Antibody substitutions against a YdhG-like domain-containing protein

The target is a YdhG-like domain-containing protein from Actinomycetota.

Target sequence: MESVDEYLAAQPDANRKALDRIRKIVKKTLPGSEDAYSYAIIGFRYNKKFVIYISGWQDHLSFHGFSVPLGNELVAKYPAFLKLKGRTLHFQPKPDIPEQMVRELVLARVAELGL

Starting antibody Fv, numbered sequentially along each chain: VH: DVHLQESGPGLVKPSQSLSLTCYVTGYSITRSFRWTWIRQFPGNKLEWMGYISFGGNINYNPSLKNRISITRDTSKNQFFLKLNSVTAEDTASYYCAAGPYSSPGNLNYWGQGTTLTVSS VL: QIVLTQSPAIMSASPGEKVTLTCSASSTLLFEFLYWYQQKPGSSPKLWIYSTYNLASGVPARFSGSGSGTSYSLTISSLEAEDGASYFCHQANQRPYTFGGGTKLEIK

A model of the two together, with the target as the first chain:
Amino acid sequence: MESVDEYLAAQPDANRKALDRIRKIVKKTLPGSEDAYSYAIIGFRYNKKFVIYISGWQDHLSFHGFSVPLGNELVAKYPAFLKLKGRTLHFQPKPDIPEQMVRELVLARVAELGL
Amino acid sequence: DVHLQESGPGLVKPSQSLSLTCYVTGYSITRSFRWTWIRQFPGNKLEWMGYISFGGNINYNPSLKNRISITRDTSKNQFFLKLNSVTAEDTASYYCAAGPYSSPGNLNYWGQGTTLTVSS
Amino acid sequence: QIVLTQSPAIMSASPGEKVTLTCSASSTLLFEFLYWYQQKPGSSPKLWIYSTYNLASGVPARFSGSGSGTSYSLTISSLEAEDGASYFCHQANQRPYTFGGGTKLEIK
């Protein structure tokens, strides 16, 4: 069965470490949330709804599942880390990804969903 | 460098089975890719047939579910396609292809393809 | 399954022209996970654009991708003779993964 663990096992080391760190931040920010393999990437459910998704690619990581206005807002606040491409936030698998940036995205998404 | 090469019989009679091998060099089939079979019909239409993942998970196109088998031999670094009960409609060029598990649409590496003709 | 439609099946253009190829999906593709492959006669397909916007390694900068929802495009800003090929869109949003019927781009 395809899973989050298999997805992470397929990642380059830098990607896997960053994705694992982000998973921990999401779970800390939203106690009771859970990750799931969905649409071939990692999604996070909270109160029966997917809040955000994360993915790892050869040359970047991505956040998905947020509104365009929210994406623009985050790029404006964290331009050293995020680039918006369509409806996707691109970033690099660096150990210095701000925990506050991830927390702000997650909480803003919860607010968008009325949770 | 990852290299894929198909090998198979070229000609198969109706109702028989076709068997293809994909020889993989430069990368272990147990590492981090989806090991995929794709065919291209006369008229150039492409069909995803299925894959076996680096972890051994298998997924098939439902249209082929009762006829297809994808397997591997990790000691030889090879993976295989078997298609049973072939008809003239199975005449196509057959490709093995691969790309990162993280992106099933990213098939970065392809074999050169092998043409299979089903003829009575 | 998700059907991808590419029209027209054959398109002709001259070097220097701007060319846009289109791909229409029968249902919304999430996360803009839409791919393009280039195939020249006698060769296997090559990944050209992944996740709508991203050029595969070695793809010239004159190529770009765009789209969302059910409508996607591949654009060549200034056509070159070497760009003559068939172009297929591809989705891996849900199984079975599917390809469009292709557009053959012919250079005048």

All structures and binding effects described here are computational predictions, and none has been measured.

Round 1. Is binding lost with S to E at VH position 103, in CDR-H3?

Result: No, predicted binding improves, and this variant becomes the incumbent. Both side chains lie against target W57, but the longer glutamate also hydrogen bonds to the backbone of target Q58. That reach may explain the gain, along with a new hydrogen bond from VH N59 to target E2.

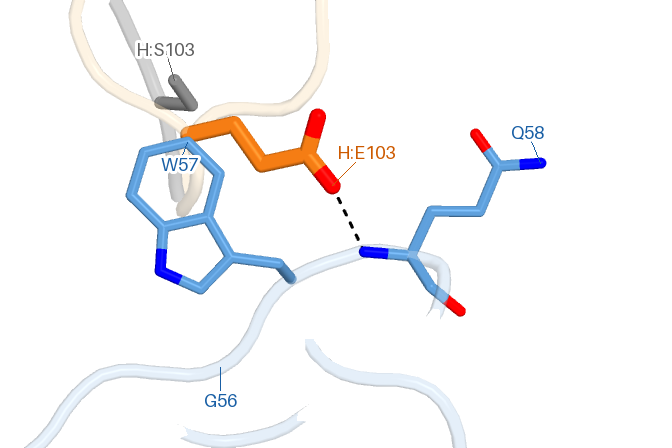
VH S to E at position 103 near target G56, W57 and Q58, with the old side chain gray, the new one orange and target residues blue. Here and below, any dashes link polar atoms that lie close in one sampled model; the text follows the consensus of the predictions, so the two can differ.

Round 2. Should S to A at VH position 102, in CDR-H3, be considered a gain-of-binding substitution?

Result: No, it is predicted to weaken binding. Alanine still touches target Y7 but gives up serine's hydrogen bonds with target Y7, Q11 and the G56 backbone. The hydroxyl probably helps seat this loop.

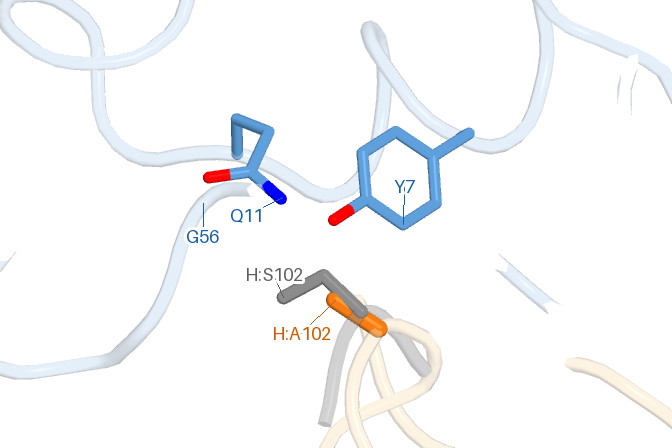
VH S to A at position 102, with target Y7, Q11 and G56.

Round 3. Is a variant with F to I at VL position 31, in CDR-L1, and Q to V at VL position 94, in CDR-L3, worth pursuing?

Result: No, its computed binding is far worse. VL F31 nestles among target Y39, I41, Y53 and H64, whereas the shorter, branched isoleucine makes no lasting contact. VL V94 meets target Y39, but VL L30 leaves it. The vacated patch is a likely cause, although neither substitution is tested alone.

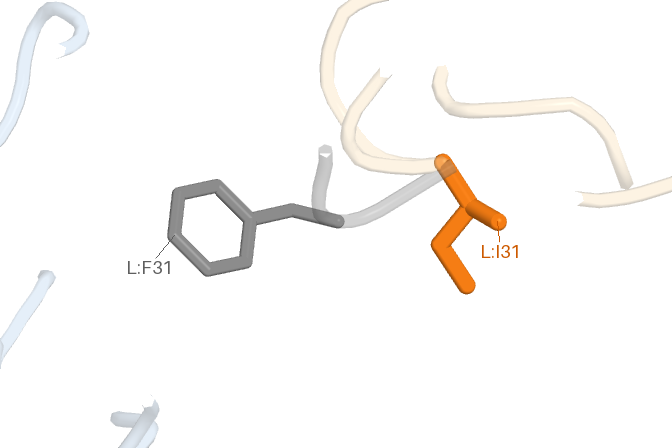
VL F to I at position 31, with the old binder overlaid on the new pose.

Round 4. Claim: L to V at VL position 30, in CDR-L1, makes a better binder than the incumbent. Agree or disagree?

Result: Disagree; it is predicted to bind worse. Valine rests against target Y39 as leucine does, so the local contacts explain little. Elsewhere, VH N59 loses its hydrogen bond to target E2.

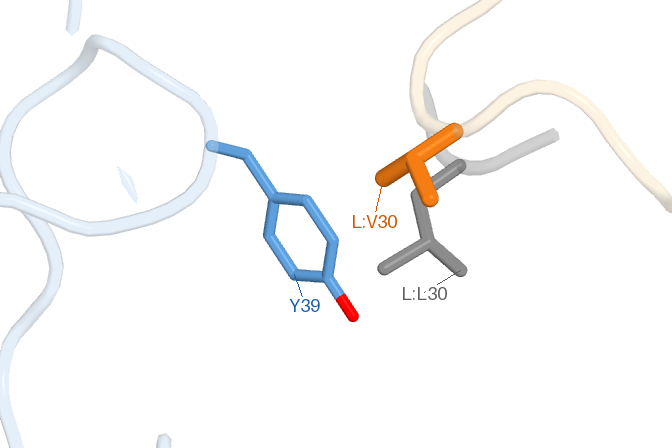
VL L to V at position 30, with target Y39.

Round 5. Were the binder to carry N to R at VH position 57, in CDR-H2, and R to Y at VL position 95, in CDR-L3, how would it fare?

Result: Likely worse than the incumbent, by prediction. VH R57 keeps the bond to the target M1 backbone and replaces a hydrogen bond to target E6 with a salt bridge. VL Y95 trades a salt bridge with target E2 for a hydrogen bond and packing. Removing the positive charge there may cost more than the new pairing returns.

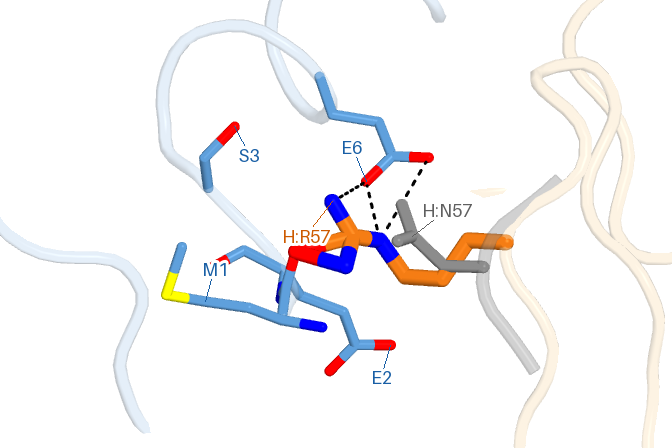
VH N to R at position 57, with target M1, E2, S3 and E6.

Round 6. Is binding lost with L to F at VL position 30 and N to K at VL position 93, in CDR-L3?

Result: Yes, modelled binding declines sharply. The bulkier VL F30 meets target I41 and H64 instead of Y39. VL K93 settles against target Y39, while VL F31 loses it. This suggests an unfavorable rearrangement of CDR-L1, which either substitution could drive.

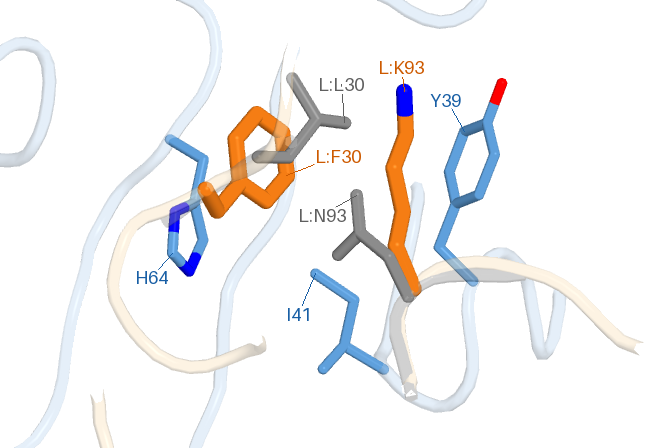
VL L to F at position 30 and N to K at position 93 near target Y39, I41 and H64, with the old binder overlaid on the new pose.

Round 7. Should F to Y at VH position 54, in CDR-H2, together with F to M at VL position 31, count as a gain of binding?

Result: Yes, the pair gains predicted binding and joins the incumbent. VH Y54 stays against target E6 and A10, gives up target A9 and adds a hydrogen bond to the target E6 backbone. VL M31 loses target I41 but retains target Y39, Y53 and H64, perhaps because its flexible chain reaches where isoleucine cannot. The credit cannot be divided between them.

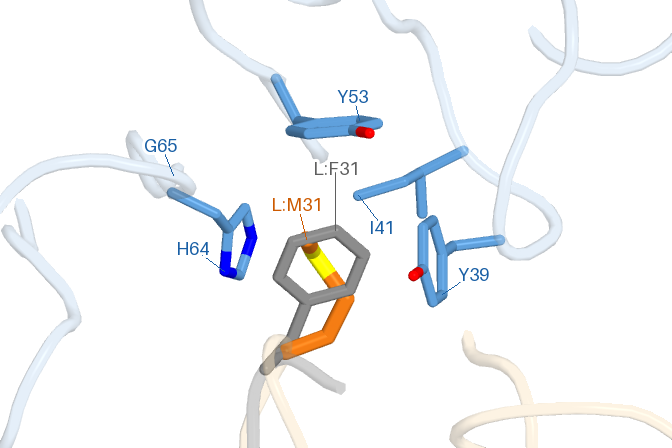
VL F to M at position 31, with target Y39, I41, Y53 and H64.

Round 8. Is I to T at VH position 58, in CDR-H2, worth pursuing?

Result: Not for binding, which is predicted to stay about the same. Neither side chain engages the target steadily, and the incumbent keeps isoleucine.

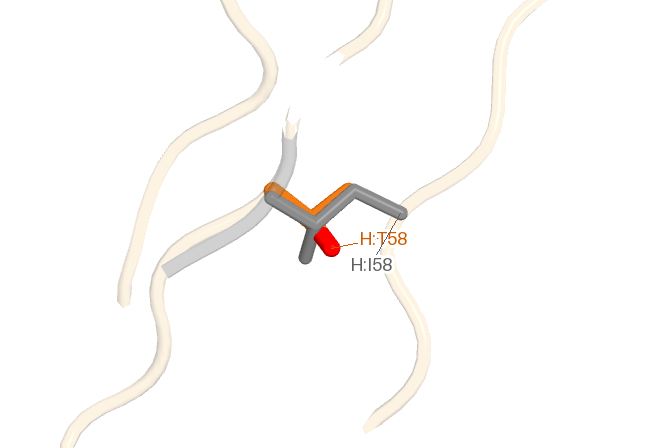
VH I to T at position 58.

Round 9. Claim: S to A at VH position 102 improves on the current incumbent. Agree or disagree?

Result: Disagree; computed binding is far worse. Alanine stays beside target Y7, but its backbone no longer hydrogen bonds to it. The binder shifts, separating VH Y101 from target Y37 and VH P104 from target A40. Serine again appears to support the wider loop.

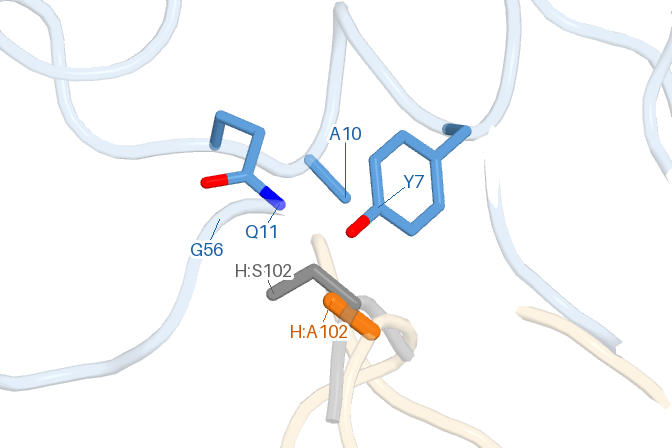
VH S to A at position 102, with target Y7, A10, Q11 and G56.

Round 10. Were the binder to carry both S to A at VH position 102 and L to V at VL position 30, how would it fare?

Result: It is expected to fare far worse than the incumbent. The pose moves again, VH A102 lacks the backbone bond to target Y7, and VH Y101 leaves target Y37. VL position 30 merely swaps a glancing contact with target Y39 for one with target H64, offering no rescue.

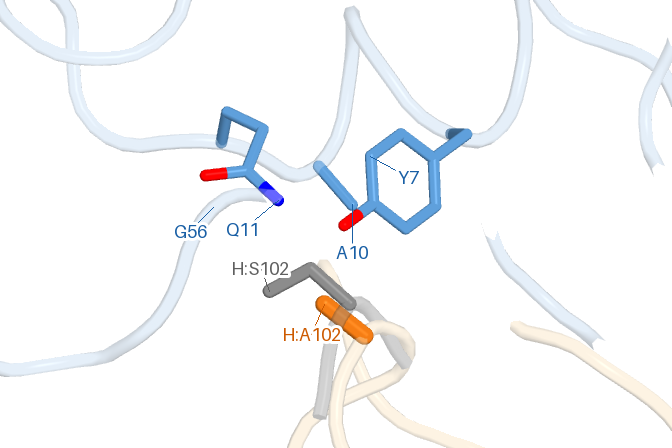
VH S to A at position 102, beside target Y7, A10, Q11 and G56.

Round 11. Is binding lost with P to F at VH position 104, in CDR-H3, and N to W at VL position 54, in CDR-L2?

Result: Yes, predicted binding falls steeply. Proline fits against target A40, I41 and W57, while phenylalanine keeps only target A40, and VH Y101 loses target Y37. Tryptophan makes fuller contact than asparagine with target K85 and H90. Losing proline's compact, rigid ring is the likelier problem, though it is not isolated here.

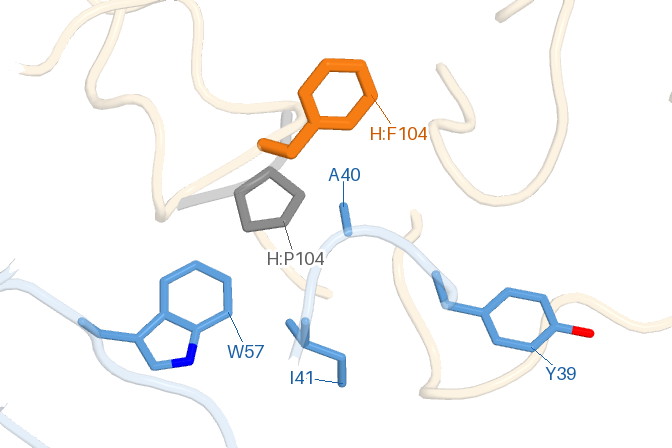
VH P to F at position 104, with target Y39, A40, I41 and W57.

Round 12. Should L to V at VL position 30, alone on the current incumbent, be considered a gain-of-binding substitution?

Result: No, modelled binding is far worse. Leucine brushes target Y39, whereas valine grazes target H64 and T88. VL N93 also loses target Y39, and VL Y50 loses its hydrogen bond to target D59, so the harm may be indirect.

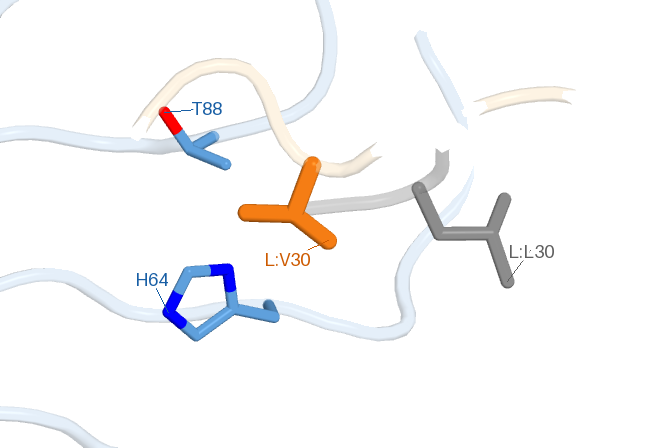
VL L to V at position 30 near target H64 and T88, with the old binder overlaid on the new pose.

Round 13. Is N to T at VH position 106, in CDR-H3, combined with L to V at VL position 30, worth pursuing?

Result: Yes, it is predicted to bind better, and both substitutions enter the incumbent. VL V30 now rests against target Y39, and VH S102 regains its bond to the target G56 backbone. Comparison with round 12 credits threonine, at least alongside this valine. Like asparagine, it only skims target W57, so its own contacts do not explain the benefit.

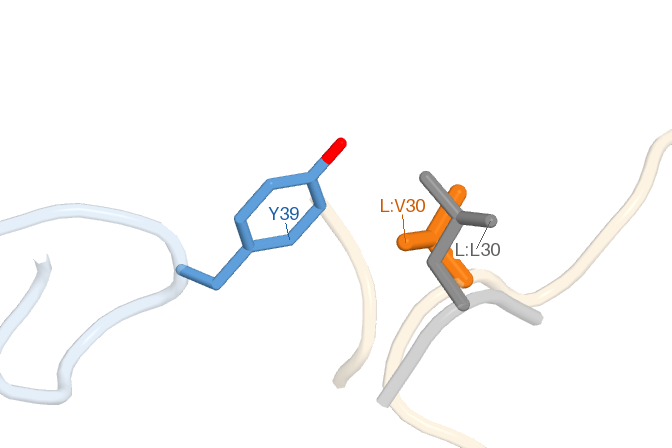
VL L to V at position 30, beside target Y39.

Round 14. Claim: Y to L at VH position 51 and S to L at VH position 53, both in CDR-H2, make a better binder. Agree or disagree?

Result: Disagree; predicted binding is far worse. The hydrogen bonds from VH Y51 to target E2 and from VH S53 to target E6 disappear. VL contacts gain a little as M31 meets target I41, but VH L51 has no stable partner and VH L53 simply leans on target E2. Nonpolar leucines seem poor replacements for hydroxyls beside these carboxylates.

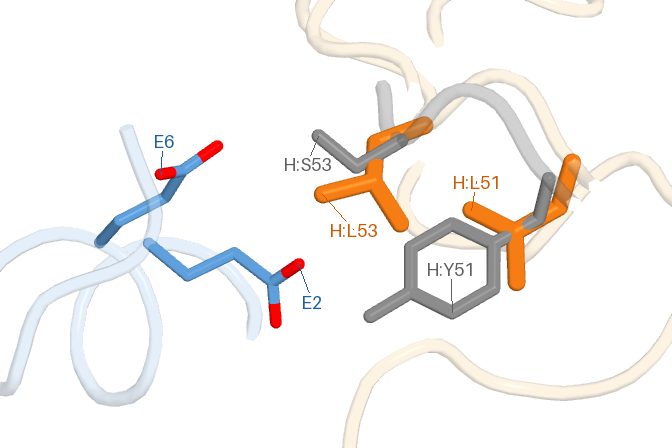
VH Y to L at position 51 and S to L at position 53, with target E2 and E6.

Round 15. Were the binder to carry E to S at VH position 103 and M to F at VL position 31, both starting residues, how would it fare?

Result: Far worse than the incumbent, by prediction. Serine keeps target W57 but loses the bond to the target Q58 backbone, while phenylalanine regains target I41. VH N59 and Y101 also stop hydrogen bonding to target E2. This agrees with round 1 on glutamate but leaves methionine's share unresolved.

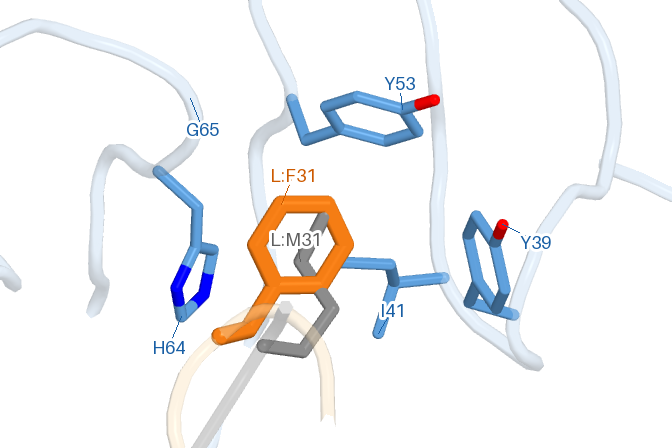
VL M to F at position 31, with target Y39, I41, Y53 and H64.

The best design is the incumbent from round 13, predicted to bind far better than the start, with a confidently modelled interface. Its VH carries F to Y at position 54, S to E at position 103 and N to T at position 106. Its VL carries L to V at position 30 and F to M at position 31.

Final sequence: VH: DVHLQESGPGLVKPSQSLSLTCYVTGYSITRSFRWTWIRQFPGNKLEWMGYISYGGNINYNPSLKNRISITRDTSKNQFFLKLNSVTAEDTASYYCAAGPYSEPGTLNYWGQGTTLTVSS VL: QIVLTQSPAIMSASPGEKVTLTCSASSTLVMEFLYWYQQKPGSSPKLWIYSTYNLASGVPARFSGSGSGTSYSLTISSLEAEDGASYFCHQANQRPYTFGGGTKLEIK

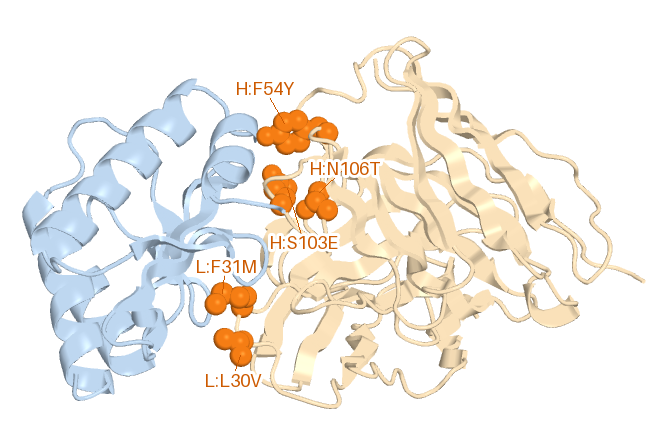
The final complex, with the target pale blue, the binder pale orange and side chains that differ from the start as orange spheres.

The predictions favor polar partners around the target's acidic E2 and E6: hydroxyls at VH Y51, S53 and Y101, amides at VH N57 and N59, and a positive charge at VL R95. VH Y54 adds a ring and hydrogen bonding along the target helix. In CDR-H3, they favor serine at VH 102 beside target Y7, glutamate at VH 103 reaching the target Q58 backbone, and compact proline at VH 104 against target A40, I41 and W57.

At target Y39, Y53 and H64, the favored designs place a hydrophobic side chain with enough reach, such as methionine, at VL 31. Valine at VL 30 is favored only with threonine at VH 106. The clearest thing to avoid is alanine at VH 102. Paired substitutions also argue, less directly, against isoleucine at VL 31, bulky rings at VL 30 or VH 104, and leucines facing the target's glutamates.